# Reading the interface between a minibinder and an ABC transporter ATP-binding protein

The starting design is a 68-residue minibinder that rests a helix, two strands and nearby loops against its target, an ABC transporter ATP-binding protein.

Target sequence: MDAMSREPVFHTSGLTKIYDQGEVEVRALRGVDLDLYAGELVVMLGASGSGKSTLLNILGGLDVPTGGDVRYRNVDLSKANDRELTRYRRDHVGFVFQFYNLIPSLTARENVAAVTEIARSPMTPEEALDLVGLKDRMDHFPAQLSGGEQQRVAIARAVAKRPDVLLCDEPTGALDSTTGILVLAALEKANQETGTTTVIITHNASIAGMGDRVITLSDGNISGEQRNTRRQDPHSLSW

Starting design: GLSEEEKKRIVFLIVKYYKEEGKRVELFQDPEDSDIYVLNVYDSDGNMVYFAMFPKEHLPDNVEVLDR

In silico complex, binder last:
């Protein structure tokens, strides 16, 4: 890794998020300092209510912080308006959600094709689906696919536009471990083959070994960080 | 690949699906590029759950477009 690659892709400083619900204030993030680097595969651990989804949404331009700073390279996301956030998501971000969000009336191919039209240099839908091992399922509708296959379509959809950043919210949370391992292997393959900076948020500590780094959130704060000297193969994981 | 008519139908089906699911669907012309349309979809809590962009040639004839 050369000296220029040590510049973080994401930088946060004192990042806070507060939801005001009238008589109750929820402090979802309480001052997060975080750097993420190009091409990393990061596992972000946290229990429900730890702030991990809130942080992911802010990094992805789906929400803005209450205070502090968040920067994607030279772009100040903490002060971005709707136009700037729309351009940021278009150009740089792919999302994978726990509950797939596939359009049931579209085939796997069509679900992927819907997001590639404006991308600068996308994979074809066929290439993206092949990457996740679904070459033989391209013309199936979601109802004809298992939960694990549906999630791999969602991964293909997210990576087809060749995003710089892939943000995954509990990507195995609705899956058993056997099926979940296939999804995690697809994410690792996508990270390796496309170079996308990948963040997997989860409560499942059993998958932490697959990342380059493990960041733990607790009660709106980073409570720990661990660097793995080498990634564990997803197929060797168990839970 | 997909024909231009198939691409229009895909956009129509996405909008139809999310409207039937009770989501808030916003479809508008990109203010910085008149050849592009933006589709944003929000749940009842205001969280964005889907977004896409497509060229104006793929805008279906029978969908609501917001002034923005």
């Amino acid at each position: 890794m050369d000296a220029m690659s040590r510049e973080p892709v994401f930088h946060t400083s004192g990042l806070t998020k507060i939801y005001d619900q009238g008589e109750v204030e929820v402090r979802a993030l309480r001052g997060v300092d975080l750097d993420l680097y190009a091409g990393e595969l990061v596992v972000m651990l946290g229990a429900s209510g730890s702030g991990k989804s809130t942080l992911l949404n802010i990094l992805g331009g789906l929400d803005v912080p209450t205070g502090g700073d968040v920067r994607y390279r030279n772009v100040d996301l903490s002060k971005a308006n709707d136009r700037e956030l729309t351009r940021y998501r278009r150009d740089h971000v792919g999302f994978v959600f726990q509950f797939y969000n596939l359009i049931p009336s579209l085939t796997a191919r069509e679900n992927v094709a819907a997001v590639t039209e404006i991308a600068r240099s996308p994979m074809t839908p066929e290439e993206a689906l092949d990457l996740v091992g679904l070459k033989d399922r391209m013309d199936h509708f979601p109802a004809q696919l298992s939960g694990g296959e549906q999630q791999r379509v969602a991964i293909a959809r997210a990576v087809a536009k060749r995003p710089d950043v892939l943000l995954c919210d509990e990507p195995t949370g609705a899956l058993d471990s056997t099926t979940g391992i296939l999804v995690l292997a697809a994410l690792e393959k996508a990270n390796q083959e496309t170079g996308t900076t990948t963040v997997i948020i989860t409560h499942n500590a059993s998958i932490a070994g697959m990342g380059d780094r493990v960041i733990t959130l607790s009660d709106g704060n980073i409570s720990g960080e661990q660097r793995n000297t080498r990634r564990q193969d997803p197929h060797s994981l168990s839970w | 690949g997909l024909s231009e008519e198939e691409k229009k139908r895909i956009v129509f089906l996405i909008v139809k699906y999310y409207k039937e699911e009770g989501k808030r669907v916003e479809l508008f012309q990109d203010p910085e590029d008149s050849d592009i349309y933006v589709l944003n979809v929000y749940d009842s809590d205001g969280n964005m759950v889907y977004f896409a962009m497509f060229p104006k040639e793929h805008l279906p004839d029978n969908v609501e477009v917001l002034d923005r």

Along the binder's first helix, I10, L13, I14, Y17 and Y18 cover a target loop bearing I103, P104 and L106. On the third strand, binder F51 meets target L62, R89 and F95, while binder M53 lies against target T86, R90 and I118. Salt bridges join binder K7, E32 and R68 to target E117, R87 and D82, respectively.

Every structure and every change in binding described here is a computational prediction, unconfirmed by measurement. Each mutant is compared with the parent sequence, meaning the best design so far, and a swap is carried forward only if it improves on that parent.

## The third strand and the first helix

Does F51→L make the binder bind the target better?

Prediction: No, it binds worse. In the parent, the phenylalanine ring on the third strand rests against target L62, R89 and F95. Leucine only grazes target R89 and V115, and binder M48 also loses its contact with R89. The smaller side chain probably leaves this patch underfilled. New contacts from binder I10 to target A114 and from binder D30 to target R90 do not make up the difference.

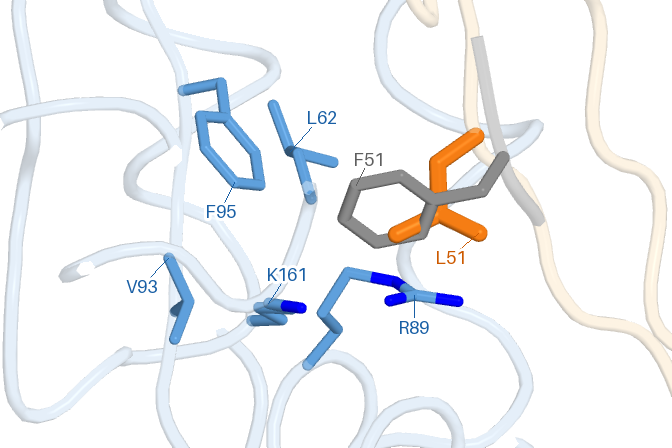
The F51→L swap, with the old side chain in gray, the new one in orange, and target L62, R89, V93, F95 and K161 in blue. These views use one predicted model apiece and draw its polar contacts as dashes; the description keeps to bonds found in a majority of the models.

Does I14→L make this binder stickier to the target?

Prediction: No, it is less sticky. From the first helix, isoleucine spans target I103 and L106, whereas leucine reaches only I103. The two side chains are the same size, so the position of the branch seems to matter. Binder Y18 gains a hydrogen bond to the backbone of target N101, but the mutant still falls behind.

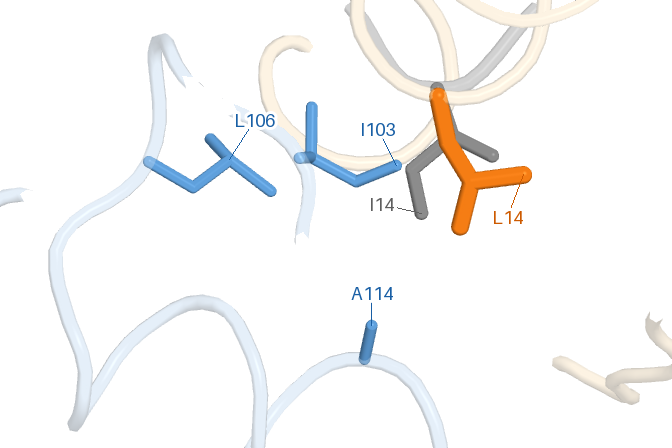
The I14→L swap beside target I103, L106 and A114.

## Facing the target's charged side chains

How would you characterise the binding outcome of H58→F?

Prediction: Impaired binding. This binder loop residue leans on target E117 both before and after the swap, so the contacts do not explain the result. One possibility is that a polar histidine makes a better neighbour for a carboxylate than a nonpolar ring does.

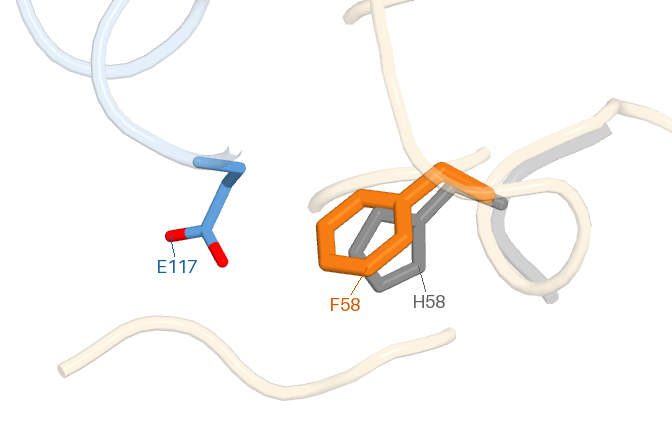
The H58→F swap beside target E117.

Does F51→E improve binding to the target?

Prediction: No, binding stays about the same. Glutamate trades the ring's packing against target L62, R89 and F95 for a salt bridge with R89, and binder P55 loses touch with target I118. The charge pair plausibly repays the lost packing, which leucine has no way to do. The parent keeps F51.

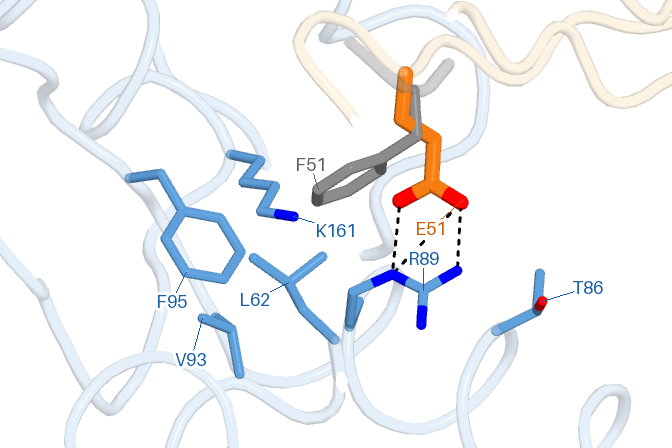
The F51→E swap among target L62, T86, R89, V93, F95 and K161.

## The helix along the target loop

Is the binder any stickier with Y17→M?

Prediction: No, it is far less sticky. Methionine touches target I103 and P104 just as tyrosine does, so the contact partners alone cannot account for so large a drop. Aromatic rings often stack well against proline, and a thin, flexible chain may be a poor substitute for that flat face.

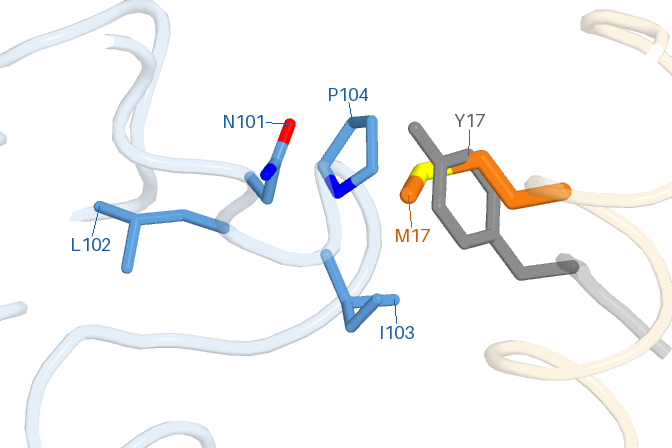
The Y17→M swap beside target N101, L102, I103 and P104.

What does Y18→S do to binding?

Prediction: It impairs binding. Tyrosine reaches from the helix to target I103, while serine makes no lasting contact with the target. Leaving part of that hydrophobic side chain uncovered is the likely cost. Contacts gained elsewhere, including one between binder Y50 and target R157, do not rescue the mutant.

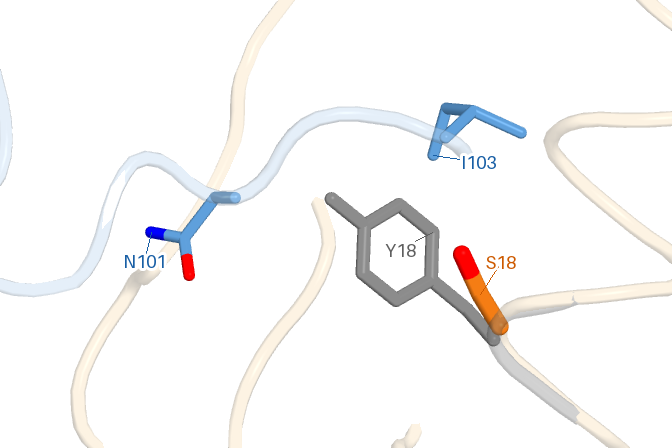
The Y18→S swap beside target N101 and I103.

Does the binder hold the target better with L13→F?

Prediction: No, it binds worse. Leucine on the helix touches target L106, and phenylalanine keeps that contact while adding S105. Touching more residues need not mean fitting better, and the rigid ring may sit awkwardly against the loop.

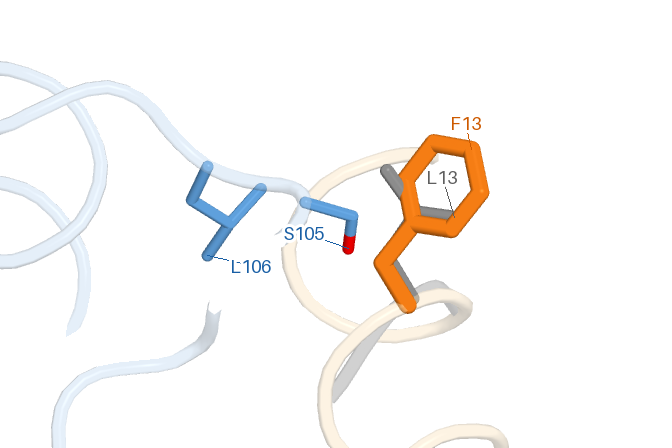
The L13→F swap beside target S105 and L106.

## The strand near target V115 and R157

Does Y50→L make this binder stickier?

Prediction: No, it is far less sticky. Tyrosine only brushes target A114, V115 and R157, and leucine still brushes the latter two. The more telling change is next door, where binder F51 loses contact with target L62 and F95. This suggests that the ring at position 50 helps hold the third strand in place, despite making little direct contact.

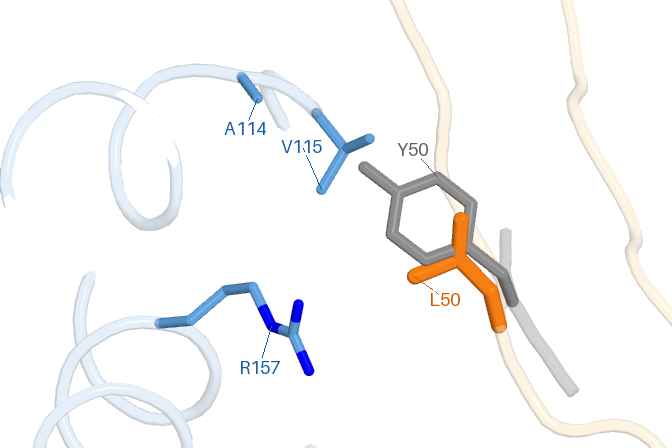
The Y50→L swap near target A114, V115 and R157.

## The helix beside target L106

What is the binding outcome of L13→W?

Prediction: Impaired binding. Like phenylalanine, tryptophan retains leucine's contact with target L106 and extends to S105. No lost contact explains the decline, but the two mutants together suggest that this site accommodates large rings poorly.

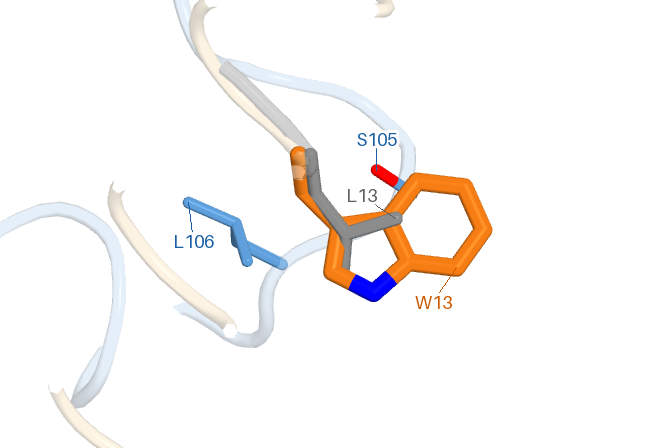
The L13→W swap beside target S105 and L106.

Does L13→Y make the binder bind better?

Prediction: No, binding goes down. Tyrosine meets target L106, as leucine does. Elsewhere, binder L2, I10 and P55 gain contacts with target E110, A114 and E117, respectively. Those gains give no reason for a drop, so aromatic bulk is again the suspect.

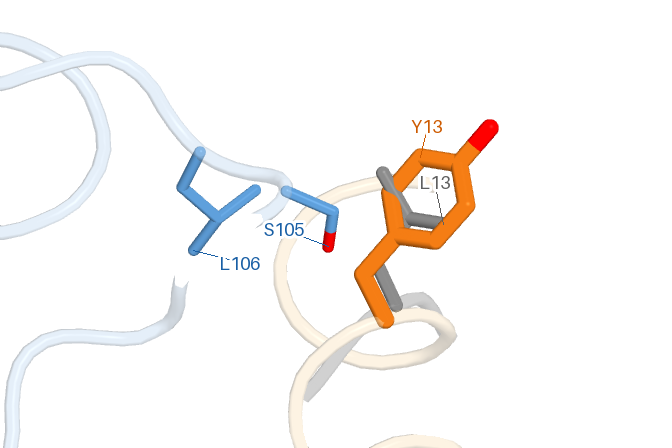
The L13→Y swap beside target S105 and L106.

Does L13→S leave the binder stickier?

Prediction: No, it is about equally sticky. Serine still touches target L106, although binder I14 no longer does. Since a small polar residue can stand in for leucine, position 13 appears to be limited more by available room than by a need for hydrophobic surface. The parent keeps L13.

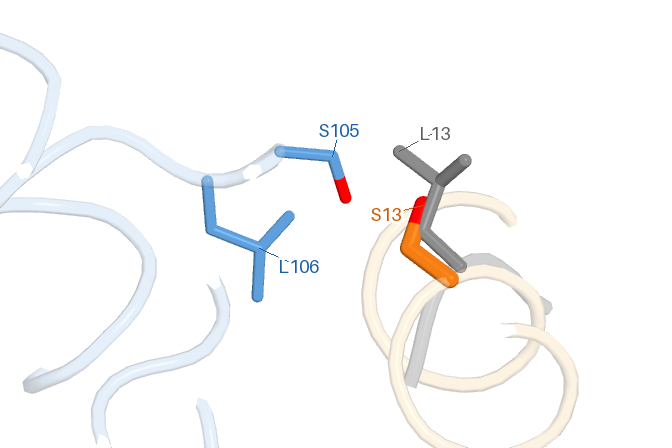
The L13→S swap beside target S105 and L106.

## The third strand against the target helices

How would you describe the effect of Y50→F on binding?

Prediction: Essentially unchanged binding. Phenylalanine stays in light contact with target V115 and R157, though not A114, and binder F51 keeps its partners. Set beside the leucine mutant, this implies that the ring matters and the hydroxyl is dispensable. The parent keeps Y50.

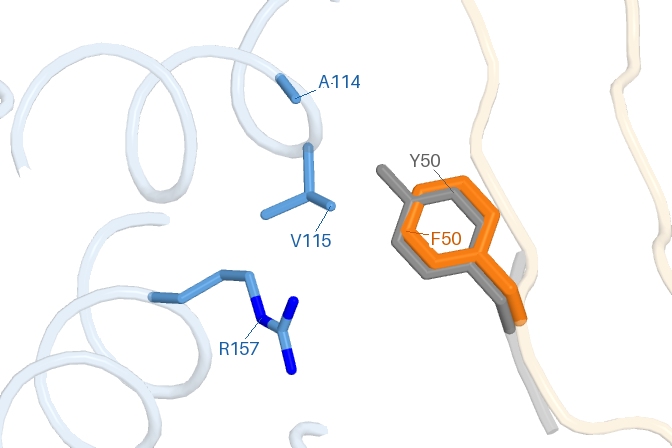
The Y50→F swap near target A114, V115 and R157.

Does M53→F help the binder bind the target?

Prediction: Yes, binding goes up. Phenylalanine preserves methionine's contacts with target T86, R90 and I118 and adds R89. Arginine offers a long hydrocarbon stem and a flat charged tip, both good partners for an aromatic ring, so the ring probably fills this site more completely.

The I10–A114 contact, the Y18–N101 hydrogen bond and the D30–R90 salt bridge also form between binder and target. Each appears in mutants that fare worse too, so none is a sure sign of improvement. M53→F joins the parent sequence.

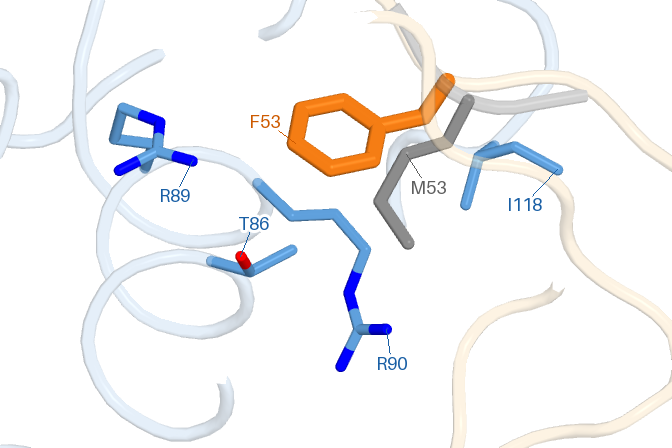
The M53→F swap among target T86, R89, R90 and I118.

## Around target E117

With F53 in place, does F54→H make this binder stickier?

Prediction: Yes, it is stickier. Phenylalanine at this strand position only skims target I118, whereas histidine forms a hydrogen bond to target E117. Binder H58 gains a hydrogen bond to the same glutamate, while binder K7 loses both its packing and its salt bridge there. The paired histidines seem to serve this carboxylate better than the flexible lysine does. F54→H is carried forward.

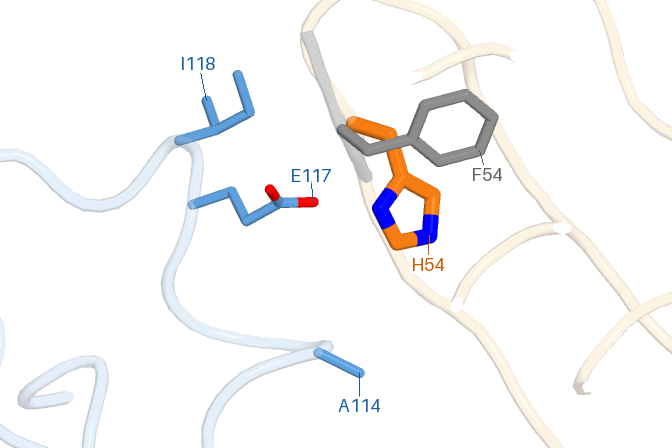
The F54→H swap beside target A114, E117 and I118.

## The helix near target S105 and L106

On the parent carrying F53 and H54, how does L13→Y affect binding?

Prediction: It impairs binding. Tyrosine adds target S105 to leucine's contact with L106, but binder I14 loses its own contact with L106. The serine mutant tolerates that same loss, so the bulk of the ring is the more consistent explanation. L13 stays.

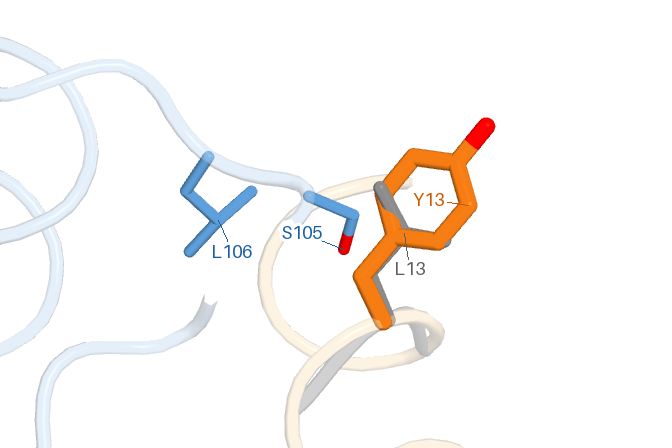
The L13→Y swap with target S105 and L106.

## The interface as a whole

The best design overall carries M53→F and F54→H. It is predicted to bind far better than the starting design, and its interface is modelled with confidence.

Final design: GLSEEEKKRIVFLIVKYYKEEGKRVELFQDPEDSDIYVLNVYDSDGNMVYFAFHPKEHLPDNVEVLDR

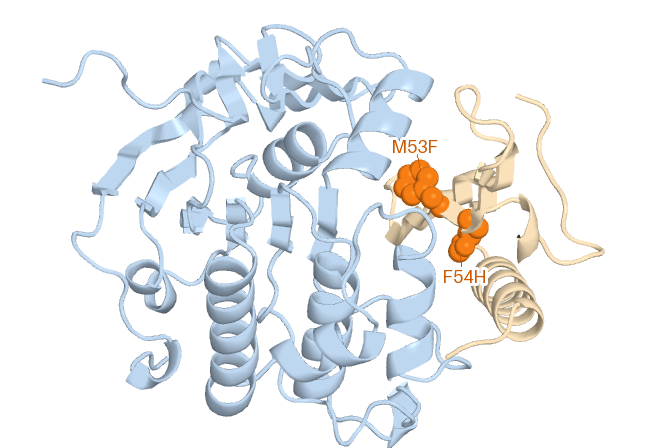
The whole final complex, with the target in pale blue, the binder in pale orange, and the side chains changed by M53→F and F54→H as orange spheres.

Along the target loop from I103 to L106, the predictions favor a closely fitted hydrophobic helix face, with isoleucine at binder position 14 and tyrosines at 17 and 18. Position 13 accepts leucine or serine, but aromatic rings there are best avoided.

On the binder's third strand, they favor a ring at 50, either tyrosine or phenylalanine, and phenylalanine at 53 against target T86, R89, R90 and I118. Position 51 can meet target R89 with either a phenyl ring or a negative charge, while leucine falls short. Around target E117, they favor histidines at binder positions 54 and 58, which offer hydrogen bonds that phenylalanine cannot.

The largest predicted penalties come from replacing the rings at binder positions 17 and 50 with non-aromatic side chains, even though the direct contacts at those positions hardly change.